Student: The target is methylmalonyl-CoA epimerase: MDLVQIAQRADDLERATAFYTLLLGSPPVATYEPPGLVFFDLGGVRLLIEHGAPSATVYLRVEDIDAAVAQAREAGTEVASEPHVIFAHADDTLGPRGTDEWQAFIRDSEGNLVGLVEHRPR

The starting nanobody, numbered sequentially along the chain, is: QVQLQESGGGSVQAGGSLTLSCAASGYTSSIIRMGWFRQAPGKENEGVAAIKVILGTKTYADSVKGRFTISRDNAKDTVYLRMNSLKPEDTAIYYCASQNYYAKTRDTYDYWGQGTQVTVSS

Backbone model:
């Protein structure tokens, strides 16, 4: 079984498209109007932006969470939670052994939470 | 609306190092991704490295992985290409490019610098 697609709700498709284009550093891979579907690529998983879709919380990998949050804030993005350690990986069960998992949360233009994750060597 | 200025090119012996800089000016808040390209005599233009502005995601051509490092100074809208372990095959004109928020499609770079020559002698 493979994950193929995740959806995010948008009240304003143009605004959400602008937000994710900046955040992800890529334009949509496809847009359909009608019925109003915008697709982004999350490394092989489709991110669907759609009016009325139920949202999922997505977590995006970053190499430097402090820099990513600083850049997002400079671009006007709301930071819902500052970077902090949530877990220390003693084995490989949930992430790379010997790393601390740092997480932050931002809010997209539509109010959805988006997680940012860095695995930082101890 | 965006101007890109490369610097740092020159001549170096094989095994040496150079760092290229690319300063962006103008409507730089629209930039979502910056990249380095190169064109050797008689060859097609090829992508070397790219960095996404907000999340900092980096990509490299296979031929330069482990030898070249792309980085960005967000405060100065400047991207760098640190080139180590240089080979004669790296001889080319190196171009900086930016992809902007209003880019039409994926993999399209909107603005290009004039290029800087890198020459690696045996």
């Amino acid at each position: 079984m493979d994950l193929v697609q995740i959806a995010q709700r948008a009240d304003d498709l143009e605004r959400a498209t602008a937000f994710y284009t900046l955040l992800l550093g890529s334009p949509p891979v496809a847009t359909y109007e009608p019925p109003g579907l915008v697709f982004f690529d999350l490394g092989g998983v489709r991110l669907l932006i759609e009016h009325g879709a139920p949202s999922a919380t997505v977590y995006l990998r970053v190499e430097d969470i402090d820099a990513a949050v600083a850049q997002a804030r400079e671009a006007g993005t709301e930071v819902a939670s500052e970077p902090h350690v949530i877990f220390a990986h003693a084995d490989d069960t949930l992430g790379p052994r010997g790393t601390d998992e740092w997480q932050a949360f931002i809010r997209d233009s539509e109010g959805n939470l988006v997680g940012l994750v860095e695995h930082r060597p101890r | 609306q965006v101007q890109l200025q490369e610097s740092g090119g020159g001549s170096v012996q094989a095994g040496g190092s150079l760092t290229l800089s690319c300063a962006a000016s103008g409507y730089t808040s629209s930039i979502i991704r910056m990249g380095w390209f190169r064109q050797a005599p008689g060859k097609e233009n090829e992508g070397v490295a790219a960095i996404k502005v907000i999340l900092g995601t980096k990509t490299y051509a296979d031929s330069v992985k482990g030898r070249f490092t792309i980085s960005r100074d967000n405060a100065k809208d400047t991207v760098y290409l640190r080139m180590n372990s240089l080979k004669p095959e790296d001889t080319a004109i190196y171009y900086c490019a930016s992809q902007n928020y209003y880019a039409k499609t994926r993999d399209t770079y909107d603005y290009w610098g004039q290029g800087t020559q890198v020459t690696v002698s045996s």

Tutor: Every structure and binding outcome we discuss is a computational prediction rather than a measurement.

Student: The first step combines R33G, I54V, L55N and T105I in the binder. Is binding predicted to rise, fall or hold?

Tutor: It is predicted to fall sharply. In the starting design, CDR2's Ile54 nestles against the target's helical Leu22, Leu23, Gln71 and Ala72, while its neighbor Leu55 meets target Leu23, Leu60 and Val62. Binder Arg33 and Thr105 only graze the target. The variant has no reliable placement, so its contacts are unknown. Shortening one hydrophobic side chain and making the next polar plausibly weakens their hold on this greasy patch, but the four replacements cannot be separated. The starting design remains the parent sequence.

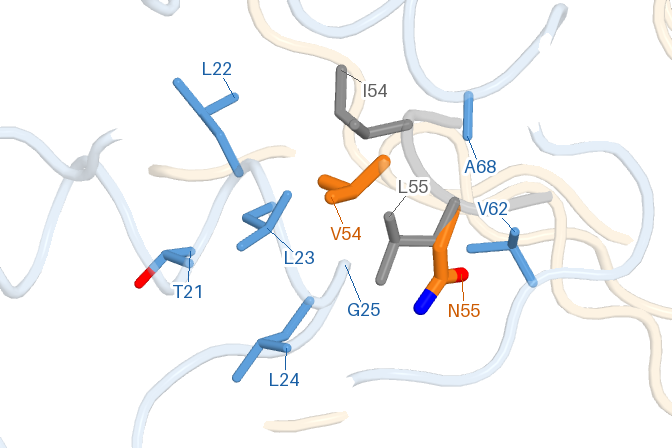
I54V and L55N are overlaid on the earlier pose near target Leu22, Leu23 and Val62, with old side chains gray, new ones orange and target residues blue. Each close-up shows one of several predicted models, with close polar atoms joined by dashes; the text goes by what most predictions agree on, which may be fewer bonds.

Student: What consequence do I32L, I54E, L55I and Y101L have for predicted binding?

Tutor: It becomes much weaker, and they are dropped. The parent's Ile32, in CDR1, lies against target Thr21, Leu22, Gly25 and Ser26, and its Tyr101, in CDR3, also leans on Leu22. All four replacements therefore alter interface residues, and again no dependable pose emerges. I suspect the glutamate most, since burying a charge among leucines is costly, but it is not tested alone.

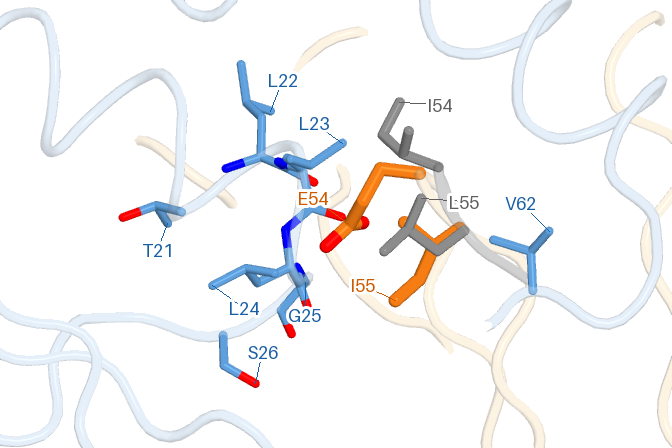
I54E and L55I are overlaid on the earlier pose beside target Leu22, Leu23 and Val62.

Student: Quick check on I32V, I54V, Q99N and Y101L: predicted gain, loss or wash?

Tutor: A predicted loss, so the parent sequence stays. The binder's Val54 keeps target Leu22 and Leu23 but no longer reaches Gln71 or Ala72, and Val32 gives up Thr21 and Ser26. Binder Asn99 loses a faint contact, and Lys52 loses its hydrogen bond to target Ser26. There are additions, including binder Leu101 reaching target Ala18 and Thr21, and a backbone hydrogen bond between binder Leu55 and target Glu63. They apparently fail to make up for the losses.

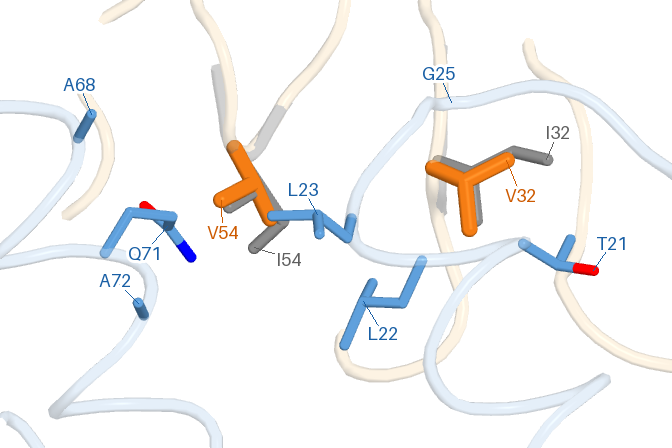
I54V and I32V are shown with target Thr21, Leu22, Leu23, Gln71 and Ala72.

Student: Does K104R leave the predicted affinity intact?

Tutor: No, predicted affinity drops, and we keep the lysine. This CDR3 residue has no stable contact with the target, and arginine preserves its charge while merely brushing target Pro27. The contacts don't explain the decline.

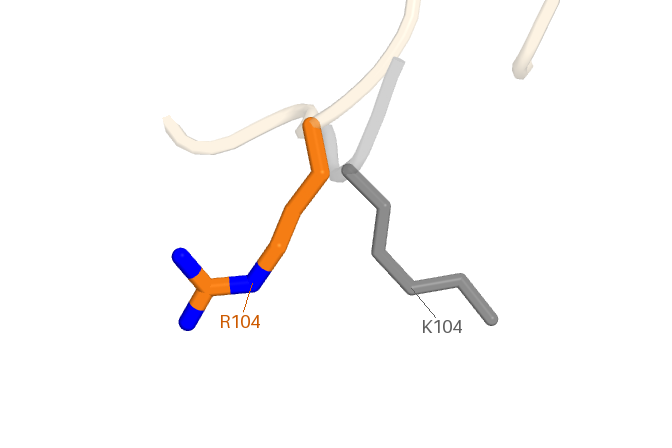
K104R is shown with no target residue close enough to be drawn.

Student: Tell me whether A103P raises, lowers or preserves predicted binding.

Tutor: It raises it, and this variant becomes the parent sequence. The binder's Ala103 skims target Pro27, whereas Pro103 makes no lasting contact. Instead, binder Asp107 now rests against that target proline. Proline restricts backbone motion, so the benefit may come from shaping the CDR3 loop.

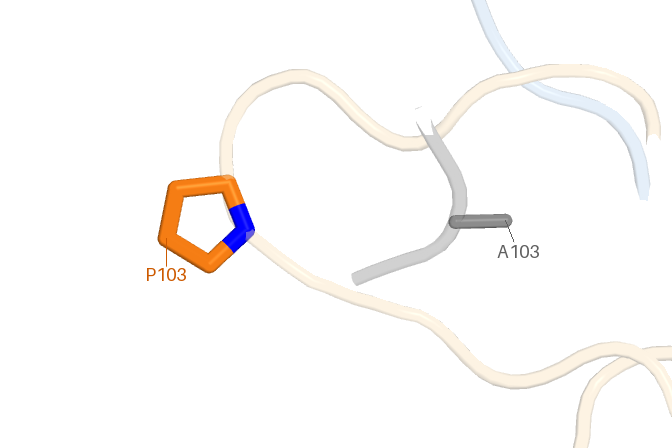
A103P is shown with the old binder overlaid on the new pose and no target residue near enough to be drawn.

Student: What does I54D do to binding in the model?

Tutor: Modelled binding becomes far weaker, so isoleucine stays. Its contacts with target Leu22, Leu23, Gln71 and Ala72 give way to a complex with no credible pose. This time the replacement stands alone. Aspartate is short and charged, and would likely shed water without finding a compensating partner in this largely nonpolar site. That also fits the earlier glutamate result.

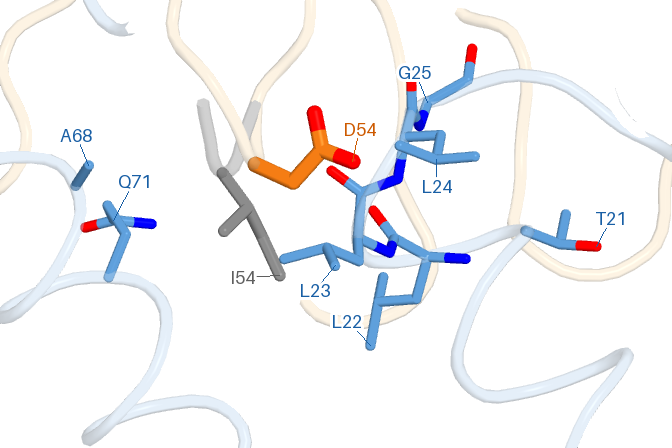
I54D is overlaid on the earlier pose among target Leu22, Leu23, Ala68 and Gln71.

Student: How about R33Q, Q99R, R106G and D107E: gain, loss or wash?

Tutor: A large predicted loss, and the set is discarded. In the binder, Gln33 grazes target Gly25 just as arginine does. Arg99 presses against target Pro27, which the glutamine only brushes, while Gly106 and Glu107 lose their predecessors' contacts with it. Binder Lys52 gains a hydrogen bond to the target's Gly25 backbone. These modest shifts don't account for so large a fall.

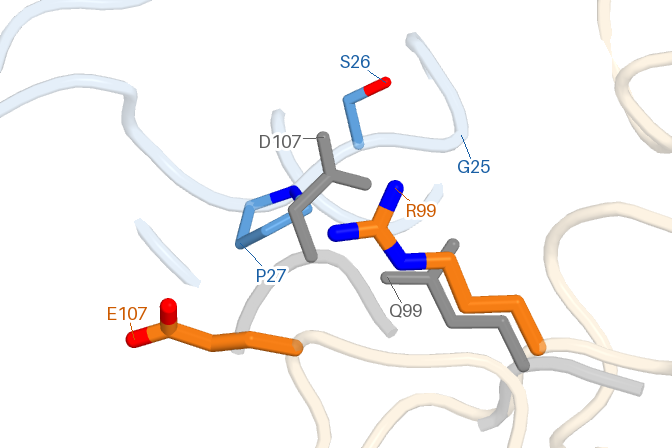
Q99R and D107E are shown beside target Gly25, Ser26 and Pro27.

Student: Is predicted affinity intact with R33Q, D107E and T108V?

Tutor: It actually increases, and all three enter the parent sequence. Binder Gln33 still only skims target Gly25. Glu107 lets go of target Pro27, but Val108 takes over, where threonine makes no steady contact. Binder Pro103 now meets target Ala18, and Lys52 switches its backbone partner from target Leu24 to Gly25. Valine resembles threonine with a methyl in place of the hydroxyl, which should suit a proline ring, though its contribution is not isolated. Evidently R33Q and D107E can be tolerated, despite the previous step.

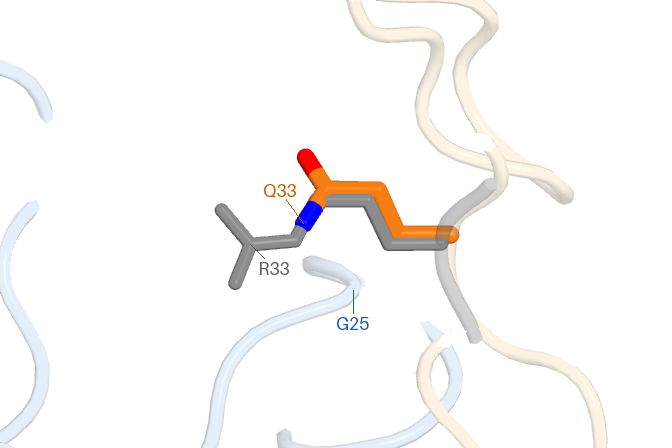
R33Q is shown next to target Gly25.

Student: Would L55V be expected to raise, lower or preserve binding?

Tutor: To lower it greatly, so we retain leucine. The binder's Leu55 reaches target Leu23, Val62 and, on a strand, Leu60. Valine keeps Val62 and gains Leu24 and a backbone hydrogen bond with Glu63, but loses Leu23 and Leu60. Elsewhere, binder Lys58 loses its salt bridge to target Glu63, and Pro103 and Val108 lose their contacts with target Ala18 and Pro27. I infer that leucine's reach and shape help seat the whole binder, and that being hydrophobic is not enough.

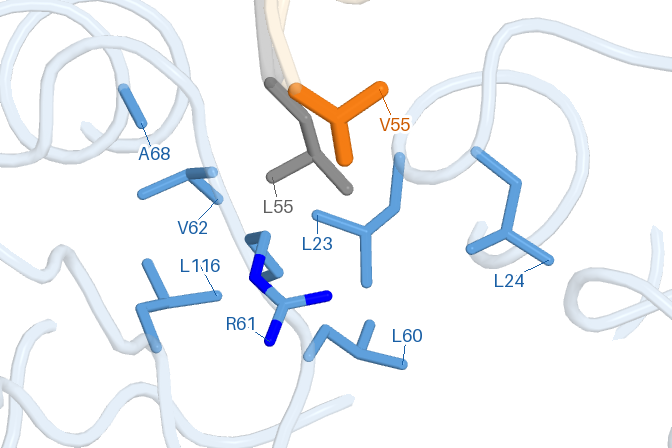
L55V is shown among target Leu23, Leu24, Leu60 and Val62.

Student: What is the predicted consequence of Q99L, R106G, Y109K and D110T in CDR3?

Tutor: Predicted binding becomes stronger, giving a new parent sequence with all four. Binder Leu99 brushes target Gly25 and Pro27 as glutamine does, and positions 109 and 110 make no steady contact before or after. Gly106 even gives up the salt bridge that Arg106 makes with target Glu14 in the previous parent. Meanwhile, binder Gln33 gains a hydrogen bond to the target's Gly25 backbone, Lys52 returns to the Leu24 backbone, and Pro103 leaves Ala18. The effect may be indirect, through a better fit against this target loop.

R106G also appears in the set containing Q99R, which makes that arginine the likeliest culprit there, although the backgrounds differ.

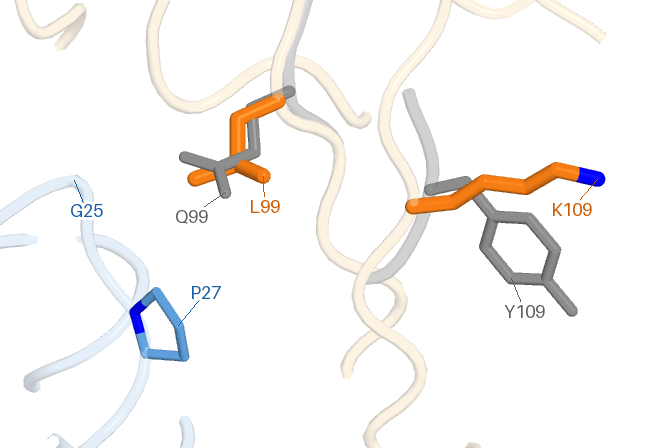
Q99L and Y109K are shown with target Gly25 and Pro27.

Student: Gain, loss or wash for I32M, Q33E and I54M?

Tutor: A predicted loss, so none is kept. Binder Met54 retains all of isoleucine's partners and adds target Ala75, but Met32 trades target Leu22 for Ser26. Glu33 loses the hydrogen bond to the target's Gly25 backbone, perhaps because a carboxylate cannot donate one as glutamine can. Binder Lys52 shifts from target Leu24 to Gly25, and Val53 replaces framework Asn74 against target Gln71. Wider contact at one position does not guarantee a better design.

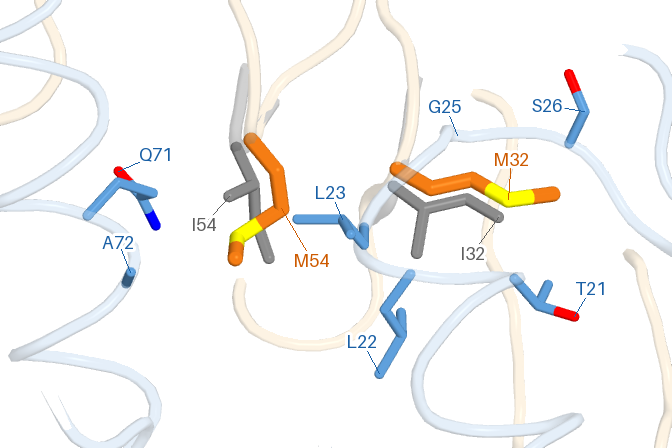
I54M and I32M are shown near target Leu22, Leu23, Gly25, Gln71 and Ala72.

Student: Does restoring the arginine with Q33R leave affinity intact?

Tutor: Yes, predicted affinity is about the same, and the parent sequence keeps glutamine. Binder Arg33 preserves the hydrogen bond to the target's Gly25 backbone and adds one to Ser26, while Lys52 gains contact with target Leu24. Either hydrogen bond donor seems to serve, and the extra bond brings no clear advantage.

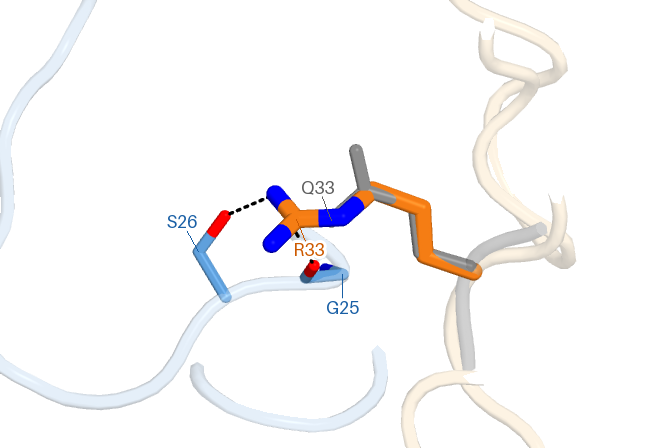
Q33R is shown beside target Gly25 and Ser26.

Student: Does Q33R together with Y102F and T110E raise, lower or preserve predicted binding?

Tutor: It roughly preserves it, and the parent sequence is unchanged. The contacts shift just as with Q33R alone. Binder positions 102 and 110 have no stable target partner with either residue, which probably explains why removing a hydroxyl and adding a charge matter little there.

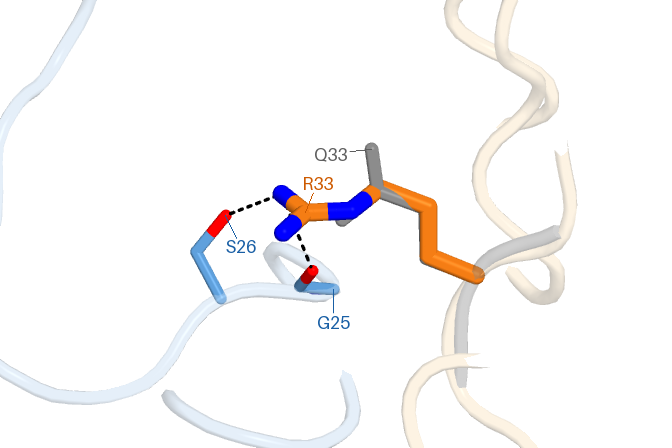
The Q33R replacement in this combination is shown with target Gly25 and Ser26.

Student: What consequence does K58Y have?

Tutor: Predicted binding becomes weaker, so lysine stays. The binder's Lys58, in CDR2, lies against target Glu63 and forms a salt bridge with it. Tyrosine keeps the contact and offers a hydrogen bond, but it is uncharged. This suggests that a well-placed positive charge suits the glutamate better.

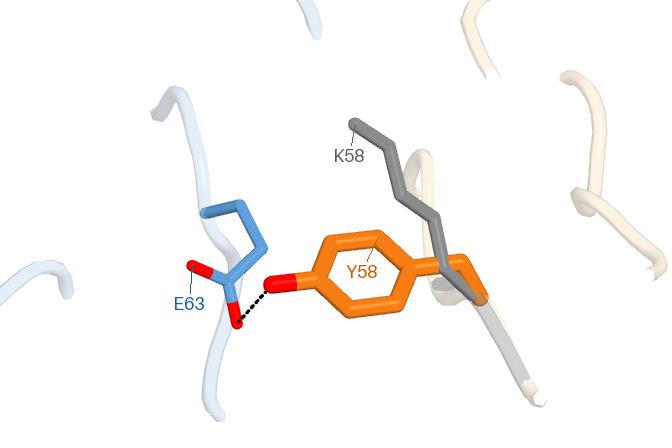
K58Y is shown next to target Glu63.

Student: And I32P, I54V, K58R and Y101F: gain, loss or wash?

Tutor: A large predicted loss, and they are set aside. Binder Val54 keeps only Leu23 of its target partners. Arg58 loses target Glu63 despite staying positive, so charge alone does not secure that bridge. Pro32 adds target Thr21, while Phe101 leaves Ala18 and Leu22 for Thr17, Pro27 and Pro28, keeping Thr21. Binder Lys52 also loses its bond to target Ser26, and Asn74 leaves Gln71. Several anchors shift together, so no single replacement takes the blame.

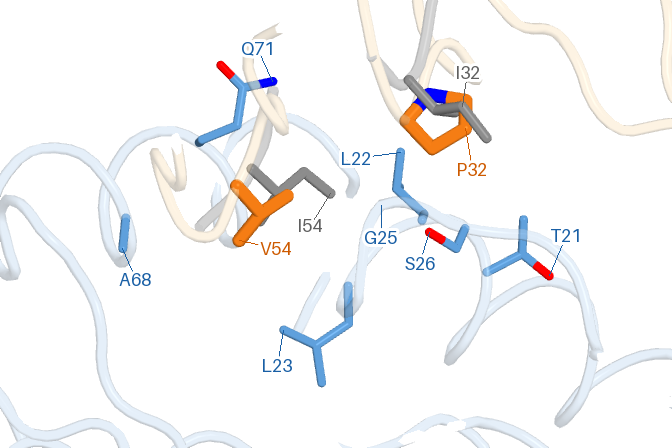
I54V and I32P are shown with target Thr21, Leu22, Leu23, Gly25 and Gln71.

Student: Which design comes out best overall?

Tutor: The parent sequence carrying R33Q, Q99L, A103P, R106G, D107E, T108V, Y109K and D110T. It has a confidently modelled interface and is predicted to bind far better than the start: QVQLQESGGGSVQAGGSLTLSCAASGYTSSIIQMGWFRQAPGKENEGVAAIKVILGTKTYADSVKGRFTISRDNAKDTVYLRMNSLKPEDTAIYYCASLNYYPKTGEVKTYWGQGTQVTVSS

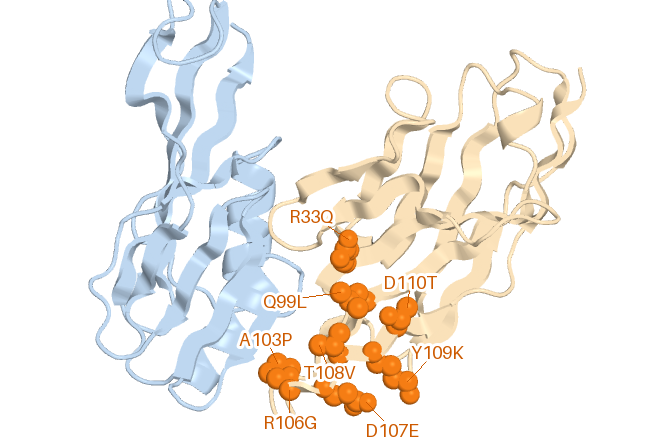
The whole final complex shows the target in pale blue and the binder in pale orange, with side chains that differ from the start as orange spheres.

Student: So what does this target want from a binder?

Tutor: The predictions favor a hydrophobic CDR2 pair, with Ile54 spanning target Leu22, Leu23, Gln71 and Ala72, and Leu55 against Leu23 and Val62. Binder Ile32 and Tyr101 add bulk around target Leu22, though neither is varied alone.

Around that core, they favor hydrogen bond donors facing the target's Leu24 to Ser26 stretch, namely Lys52 and either glutamine or arginine at binder position 33, along with Lys58 paired with target Glu63. The gains all involve CDR3, where the favored loop has Pro103 and places nonpolar Val108 against target Pro27.

They argue against an acidic residue at binder position 54, shortening Leu55, and the replacements K58Y and K104R. Valine at 54 and arginine at 99 are also suspect, although they appear only in combinations.